Shaping a nanobody against cyclic pyranopterin monophosphate synthase

The target is cyclic pyranopterin monophosphate synthase from Opitutae, an enzyme of molybdenum cofactor biosynthesis, and the sequence here may be just one domain of it. The site spans several beta strands, their neighbouring loops and part of a helix.

Target sequence: MTQSLTHLNSQGQARMVDVSAKTVTRREAQAQAWVRYPDEAWEILSQNDFQTSKGAIADVARIGGIMGAKKTAELIPFCHTLPLERCKIQIEPDPATQRISILCSVATEAKTGVEMEALTGVSTAALTLYDMTKSLSHEIVIEEISLVSKTGGKSDFQRG

Starting nanobody: EVQLVESGGGLVQAGGSLRLSCAASGFEFSNRLMYWYRQAPGKQRVVVASIGITGGGAYSNSVKGRFTISRDNAKNTVYLQMNSLKPEDTAVYYCARYDLTSGGLTIHWGQGTQVTVSS

The predicted pose of the binder on its target:
Amino acid sequence: MTQSLTHLNSQGQARMVDVSAKTVTRREAQAQAWVRYPDEAWEILSQNDFQTSKGAIADVARIGGIMGAKKTAELIPFCHTLPLERCKIQIEPDPATQRISILCSVATEAKTGVEMEALTGVSTAALTLYDMTKSLSHEIVIEEISLVSKTGGKSDFQRG
Amino acid sequence: EVQLVESGGGLVQAGGSLRLSCAASGFEFSNRLMYWYRQAPGKQRVVVASIGITGGGAYSNSVKGRFTISRDNAKNTVYLQMNSLKPEDTAVYYCARYDLTSGGLTIHWGQGTQVTVSS
């Protein structure tokens, strides 16, 4: 199986992939990211039920993630503009590792996949979480941004 | 309505093994983190293990290497395989799931299953 860089032409120059001959299919993707908190910051967040004076972290981060996913083509070079039909952000605490899990699920009818929209969604939700909680510590870490699944293209992917 | 029902507890001799099950309903199980907690007599509930949506497990130091958490998303079930059991593993074991909303954190617990390890 040969893998190649599709964003490069035969002269090695960057380009958008030409999709004009492709058919529209149902495209779905999920991505995940984590935000890790050091002990003291996690303790404060937990004692406050993950609320801040600016609002619940889950609500604000979900909005930030949805906004980011919708703006993917503005942020990621060579991504096609896609109207998203579904974008869901799920946020869960993991006390076992002192992390907050973010899952972005995206779906649309399109000629290209939506894995970048899912990845951008979790990235901007994680940045939003960081911003809401940054006063607690500079040692907060956004980690493990990854694709969980995608379907509807040439090949499917499922992590794990 | 979220429901978590544990089973598989019992009496076992030290060094033995036991497999706990937790049947889940009332939510989209495959997209949720799941947990096992335990409560020893006279102590607070403490986390034992967690499992992510892709099947990765995390463990407390006291059980790492002996316990394995797993999930079957087709059956909406999370498992805890407990090997090399010690008397200090004696506890009520609870399945749990968190829910974080604008109203804050809610923890959904099962009713628990007793594990007793005799020396």
């Amino acid at each position: 199986m040969t893998q190649s860089l599709t964003h490069l032409n035969s002269q090695g120059q960057a380009r958008m992939v030409d999709v004009s001959a492709k058919t529209v299919t149902r495209r779905e993707a999920q991505a995940q990211a984590w935000v890790r908190y050091p002990d003291e910051a996690w303790e404060i967040l937990s004692q406050n039920d993950f609320q801040t004076s600016k609002g619940a972290i889950a609500d604000v981060a979900r909005i930030g993630g949805i906004m980011g996913a919708k703006k993917t083509a503005e942020l990621i070079p060579f991504c096609h503009t896609l109207p998203l039909e579904r974008c869901k952000i799920q946020i869960e605490p993991d006390p076992a590792t002192q992390r907050i899990s973010i899952l972005c699920s995206v779906a649309t009818e399109a000629k290209t996949g939506v894995e970048m929209e899912a990845l951008t969604g979790v990235s901007t939700a994680a940045l939003t979480l960081y911003d809401m909680t940054k006063s607690l510590s500079h040692e907060i870490v956004i980690e493990e941004i990854s694709l969980v699944s995608k379907t509807g293209g040439k090949s499917d992917f499922q992590r794990g | 309505e979220v429901q978590l029902v544990e089973s598989g507890g019992g009496l076992v001799q030290a060094g033995g093994s036991l497999r706990l099950s937790c049947a889940a309903s009332g939510f989209e199980f495959s997209n949720r983190l799941m947990y096992w907690y335990r409560q020893a007599p006279g102590k607070q509930r403490v986390v034992v293990a967690s499992i992510g949506i892709t099947g990765g497990g995390a463990y407390s130091n006291s059980v790492k290497g002996r316990f394995t958490i797993s999930r079957d998303n087709a059956k909406n079930t999370v498992y805890l395989q407990m090997n090399s059991l010690k008397p200090e593993d004696t506890a009520v074991y609870y399945c749990a799931r968190y829910d974080l909303t604008s109203g804050g954190l809610t923890i959904h617990w099962g009713q628990g299953t007793q594990v007793t390890v005799s020396s």

Every structure and binding outcome here comes from computation, not experiment. Residues are numbered sequentially along each chain, not by an antibody scheme. Each design is built from the best one so far, the incumbent, and compared with it.

At the start, the binder's CDR1 loop lies along target Q90 to P95, CDR2 meets target Q32, L103, V148 and R159, and CDR3 covers target F50, A58, P93 and P95.

Q: Is I53G/Y98F predicted to be a poorer binder than the starting design?

A: Yes, far poorer, and it cannot be placed reliably on the target. Binder I53 rests against target Q32, L103 and V148, and glycine removes that hydrophobic side chain while loosening the backbone. Binder Y98, over target P93 and P95, loses only a hydroxyl. Glycine seems the likelier cause, though the swaps are not separated. The starting design stays.

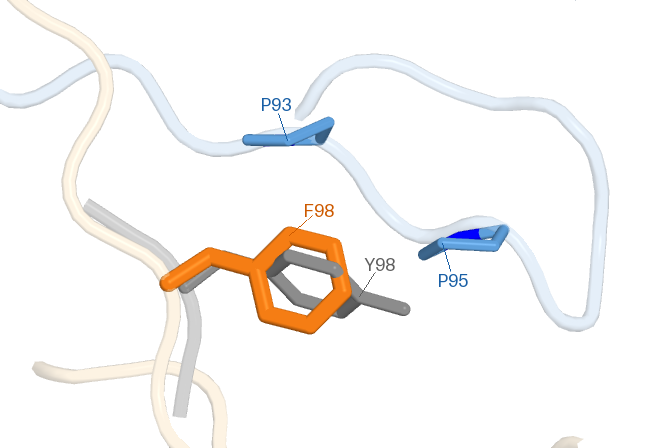
Binder Y98F beside target P93 and P95, with the old side chain gray, the new one orange and target residues blue. Only one of the repeated predictions is pictured each time, with dashes for its possible hydrogen bonds; the description keeps to bonds found in a majority of the models.

Q: What is the expected affinity change for Y35G/Y98F?

A: A large increase, and this becomes the incumbent. Binder Y35 hydrogen-bonds to the backbone of target P93 and leans on D94 and P95, whereas G35 makes no lasting contact. Binder F98 still covers both prolines. Elsewhere, binder L33 reaches target S101, binder S50 hydrogen-bonds to target D94, and binder L100 pairs backbones with target I91. Removing a bulky ring may let the surfaces settle closer, but the gain belongs to the pair of swaps.

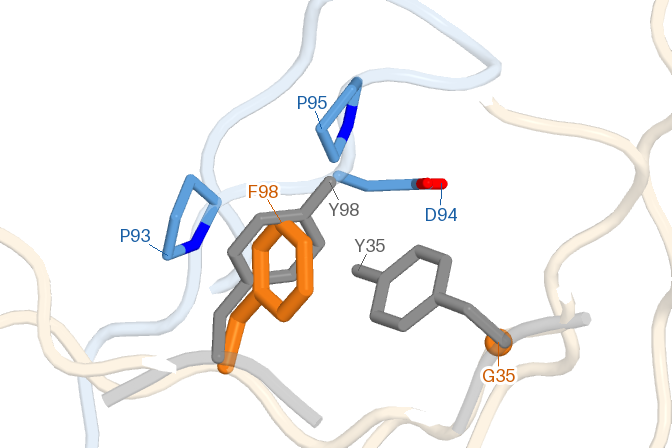
Binder Y35G/Y98F with target P93, D94 and P95.

Q: Does the model have R32H/D99I binding more tightly or more loosely than the incumbent?

A: More tightly, and both swaps carry forward. Binder R32 touches target Q90 and forms a salt bridge with E92, while H32 sits against E92 and hydrogen-bonds to it. Binder D99 only grazes target I91 and P93, while I99 lies against E92. Removing a negative charge near that glutamate plausibly helps, though either swap could be responsible.

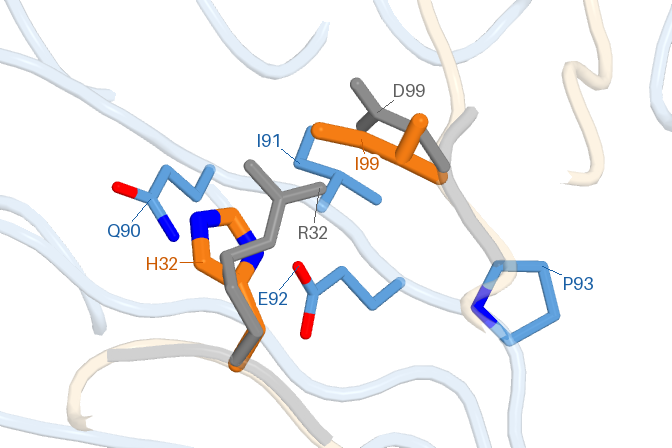
Binder R32H/D99I along target Q90 to P93.

Q: Is S50P/T101N expected to hold onto the target as well as the incumbent?

A: No, far less well, with no dependable binding pose, so both swaps are dropped. Proline lacks the hydroxyl that binder S50 offers target D94, and it may distort the strand at the base of CDR2. Binder T101 only brushes target A56 and D59, which makes proline the stronger suspect.

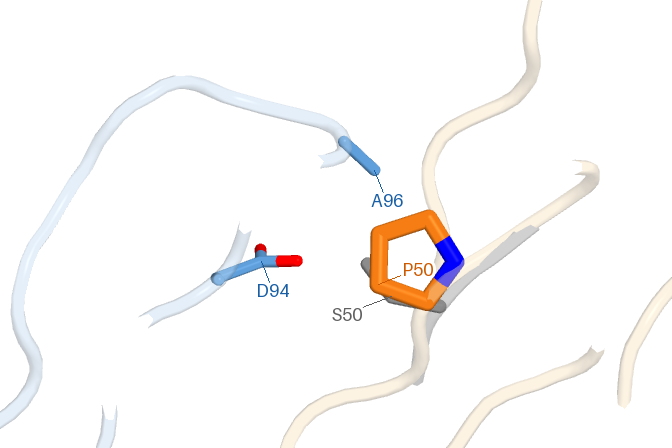
Binder S50P, overlaid on the earlier design's pose, near target D94 and A96.

Q: Is L33N/L105V a poorer binder in the prediction?

A: No, an equivalent one, and the incumbent stays. Binder N33 keeps the backbone hydrogen bond to target E92, but trades leucine's packing against target W34, E92 and S101 for hydrogen bonds to E92 and S101. Binder V105, like leucine, bonds through its backbone to target D49 and touches F50 and P93. Binder S102 gains a backbone bond to target Q51, while binder I99 leaves target E92 and binder L100 loses its bond to target R62. Gains and losses appear to cancel.

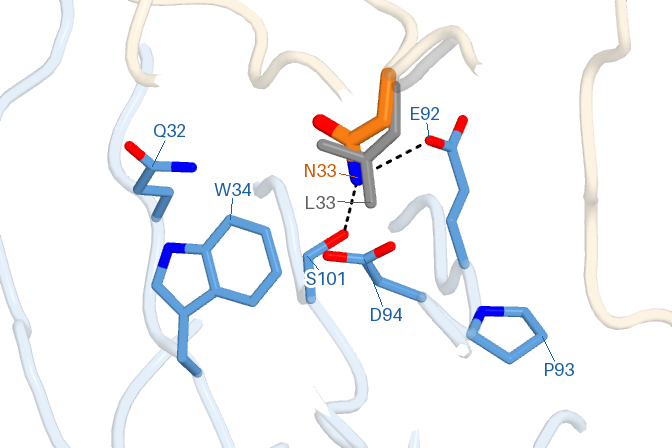
Binder L33N among target W34, E92 and S101.

Q: What affinity change is expected for I53V/T101E?

A: None to speak of, so neither swap is kept. The shorter binder V53 holds target V148 but no longer reaches Q32 or L103, suggesting that those contacts are dispensable. Binder E101, as peripheral as threonine, skims target D59 and R62 without forming a salt bridge.

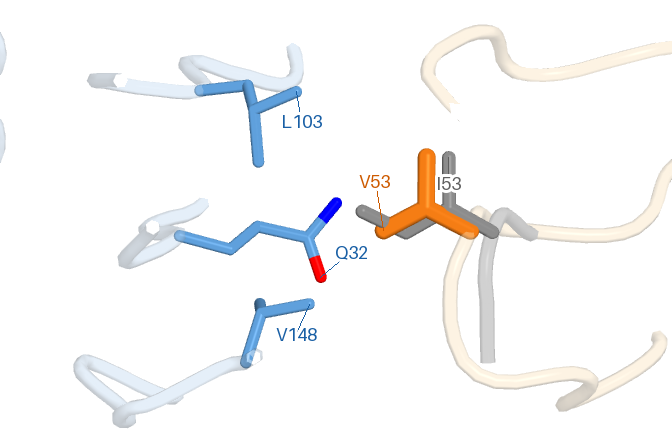
Binder I53V facing target Q32, L103 and V148.

Q: Would H32Y/I99L be predicted to bind more tightly or more loosely?

A: Neither; it does about as well, and the incumbent remains. Binder Y32 moves its hydrogen bond and packing from target E92 to Q90. Binder L99 gives up isoleucine's seat on E92 and only grazes the strand. The new hold on Q90 may make up for what is lost.

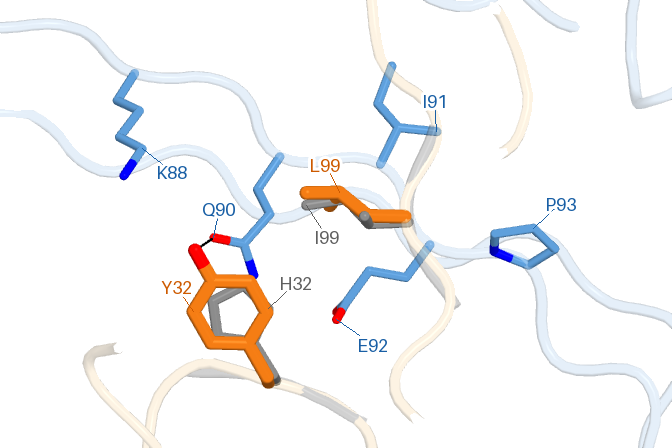
Binder H32Y/I99L beside target Q90, I91, E92 and P93.

Q: Does S102F/L105T still hold on as well in the model?

A: Yes, just as well, though neither swap is adopted. Binder F102 leans on target D59, which serine scarcely reaches. Binder T105 exchanges leucine's backbone pairing with target D49, and its packing against D49, F50 and P93, for a side-chain hydrogen bond to D49. A large hydrophobic residue seems optional there.

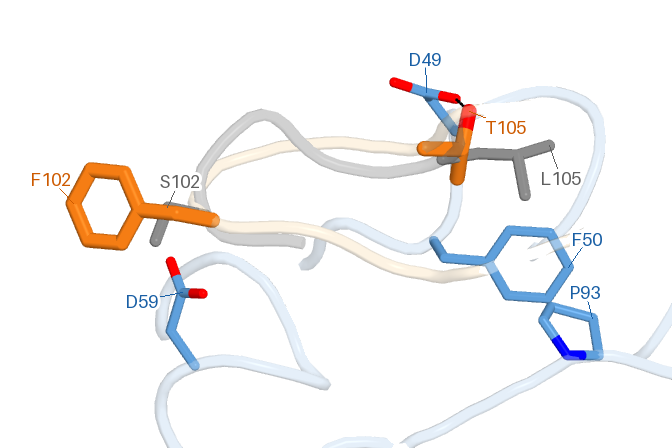
Binder S102F/L105T with target D49, F50, D59 and P93.

Q: Is L33N/L105S computed to be a poorer binder than the incumbent?

A: No, a better one, and it takes over. Binder N33 again replaces packing with hydrogen bonds to target E92 and S101. Binder S105 sheds leucine's packing but bonds to target D49 through both backbone and side chain, and binder F98 now reaches target F50. Only position 105 distinguishes this design from L33N/L105V, so serine outperforms valine alongside N33. Its small size and fuller hydrogen bonding, which neither valine nor threonine matches, may be why.

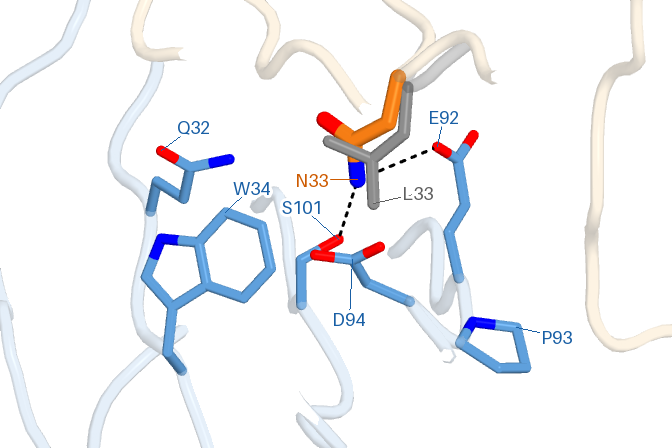
Binder L33N with target Q32, W34, E92 and S101.

Q: What is the expected affinity change for I53V/T101E on this new incumbent?

A: Again next to none, and the swaps are set aside. Binder V53 keeps target V148 while losing Q32 and L103, and binder 101 stays at the fringe of target D59 and R62. The pair is thus tolerated in both backgrounds.

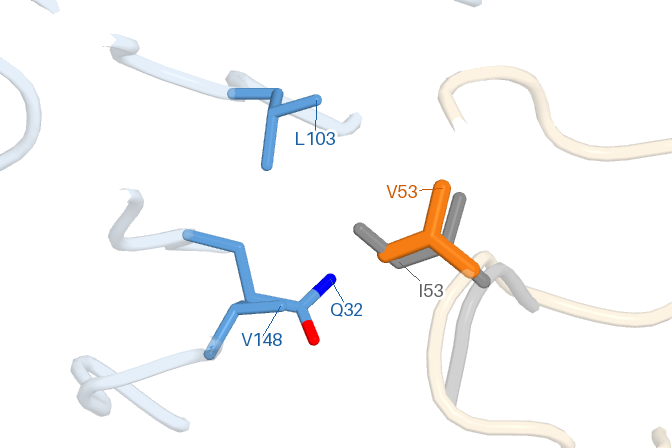
Binder I53V near target Q32, L103 and V148.

Q: Is H32R/N33P modelled as binding more tightly or more loosely?

A: Far more loosely, with no trustworthy pose, so the incumbent stands. Binder H32 and N33 both hydrogen-bond to target E92, and N33 also bonds to target S101. Proline has neither a backbone NH nor a polar side chain. Since earlier designs accommodate R32, proline is the probable cause.

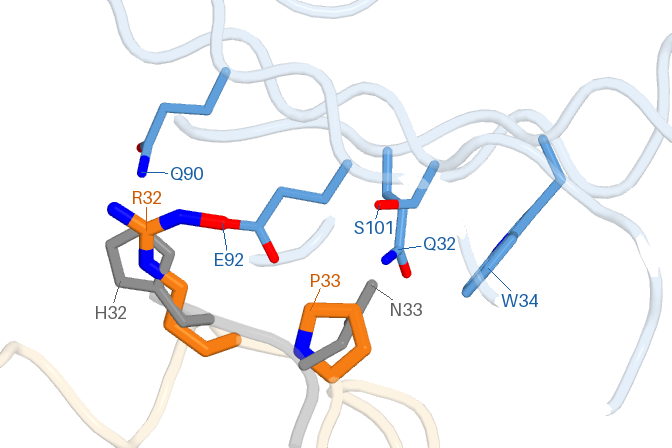
Binder H32R/N33P beside target W34, Q90, E92 and S101.

Q: Is L100D/S102A predicted to keep the incumbent's hold on the target?

A: No, it holds far less well, finds no convincing placement and is discarded. Binder L100 nestles among target F50, A58, I91 and P93, with backbone bonds to R62 and I91. Aspartate would put a charge into that nonpolar hollow, probably at a steep cost in lost hydration. Binder S102 hardly meets target A56 and D59, so alanine likely matters less.

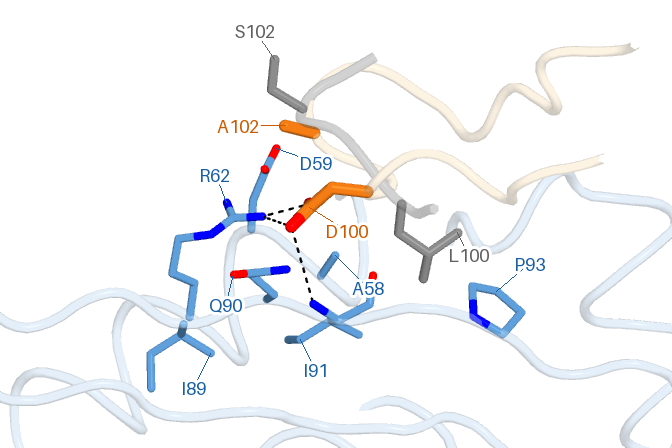
Binder L100D/S102A near target A58, D59, R62, I91 and P93.

Q: Does the prediction make N31L/F98Y a poorer binder?

A: No, an equivalent one, leaving the incumbent in place. Binder L31 loses asparagine's hydrogen bond to target Q30 but keeps the backbone bond to Q90 and the contact with L103. Binder Y98 covers target P93 and P95 without reaching F50, and binder T54 slips off target V148. These lost contacts appear to be secondary.

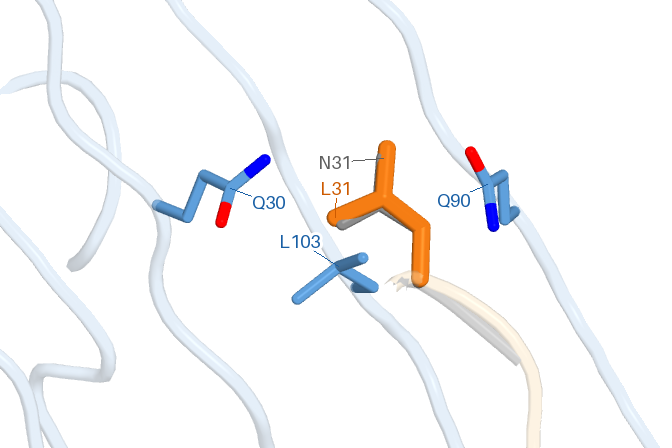
Binder N31L with target Q30, Q90 and L103.

Q: How is affinity expected to change with T101E/S102F?

A: Hardly at all, and neither swap carries forward. Binder E101 and F102 only skim target D59 and R62, much as the old residues skim this edge of the site. Binder T54 again loses target V148. Charge and bulk are probably tolerated here because these side chains stay largely exposed.

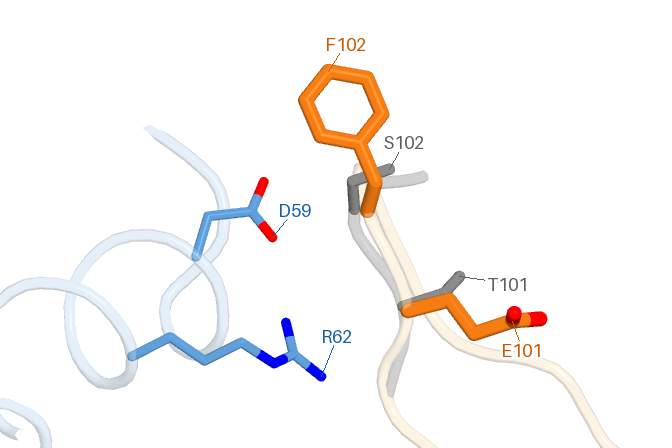
Binder T101E/S102F beside target D59 and R62.

Q: Is I53L/F98E predicted to bind more tightly or more loosely?

A: Much more loosely, with no reliable pose, and the incumbent is kept. Binder F98 lies over target F50, P93 and P95, a nonpolar patch that suits a ring and offers glutamate no charge partner. That is the likelier problem, although leucine at binder 53 may also fit poorly against target Q32, L103 and V148.

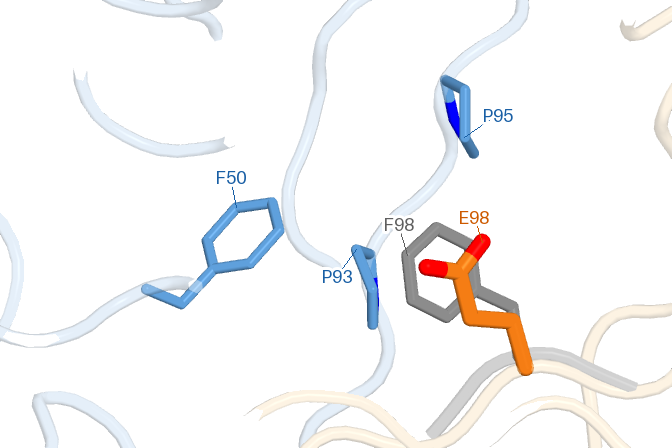
Binder F98E facing target F50, P93 and P95.

The best design overall carries R32H/L33N/Y35G/Y98F/D99I/L105S. It is predicted to bind far better than the start, and its interface is modelled with confidence.

Final sequence: EVQLVESGGGLVQAGGSLRLSCAASGFEFSNHNMGWYRQAPGKQRVVVASIGITGGGAYSNSVKGRFTISRDNAKNTVYLQMNSLKPEDTAVYYCARFILTSGGSTIHWGQGTQVTVSS

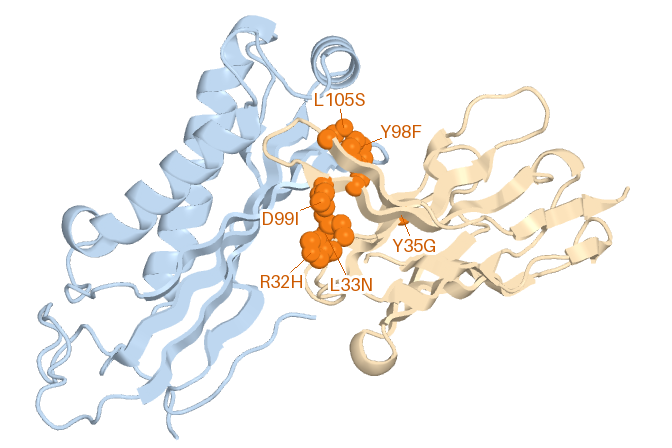
The whole final complex, with the target pale blue, the binder pale orange and side chains that differ from the start as orange spheres.

The predictions favor a binder that covers the nonpolar patch around target F50 and P93, using leucine at binder 100 and an aromatic ring at 98. Around that core, they favor hydrogen-bonding side chains: binder H32 and N33 for target E92, binder S50 for target D94, and binder S105 for target D49. Leucine also serves at binder 33. Glycine at binder 35 and an uncharged residue at 99 belong to improved designs, though neither is tested alone. Binder 53 suits isoleucine or valine against target V148, while binder 31, 101 and 102 show room for variation.

The predictions disfavor acidic residues at binder 98 or 100, proline at 33 or 50, and glycine at 53. Each of these warnings is inferred from a design with paired swaps.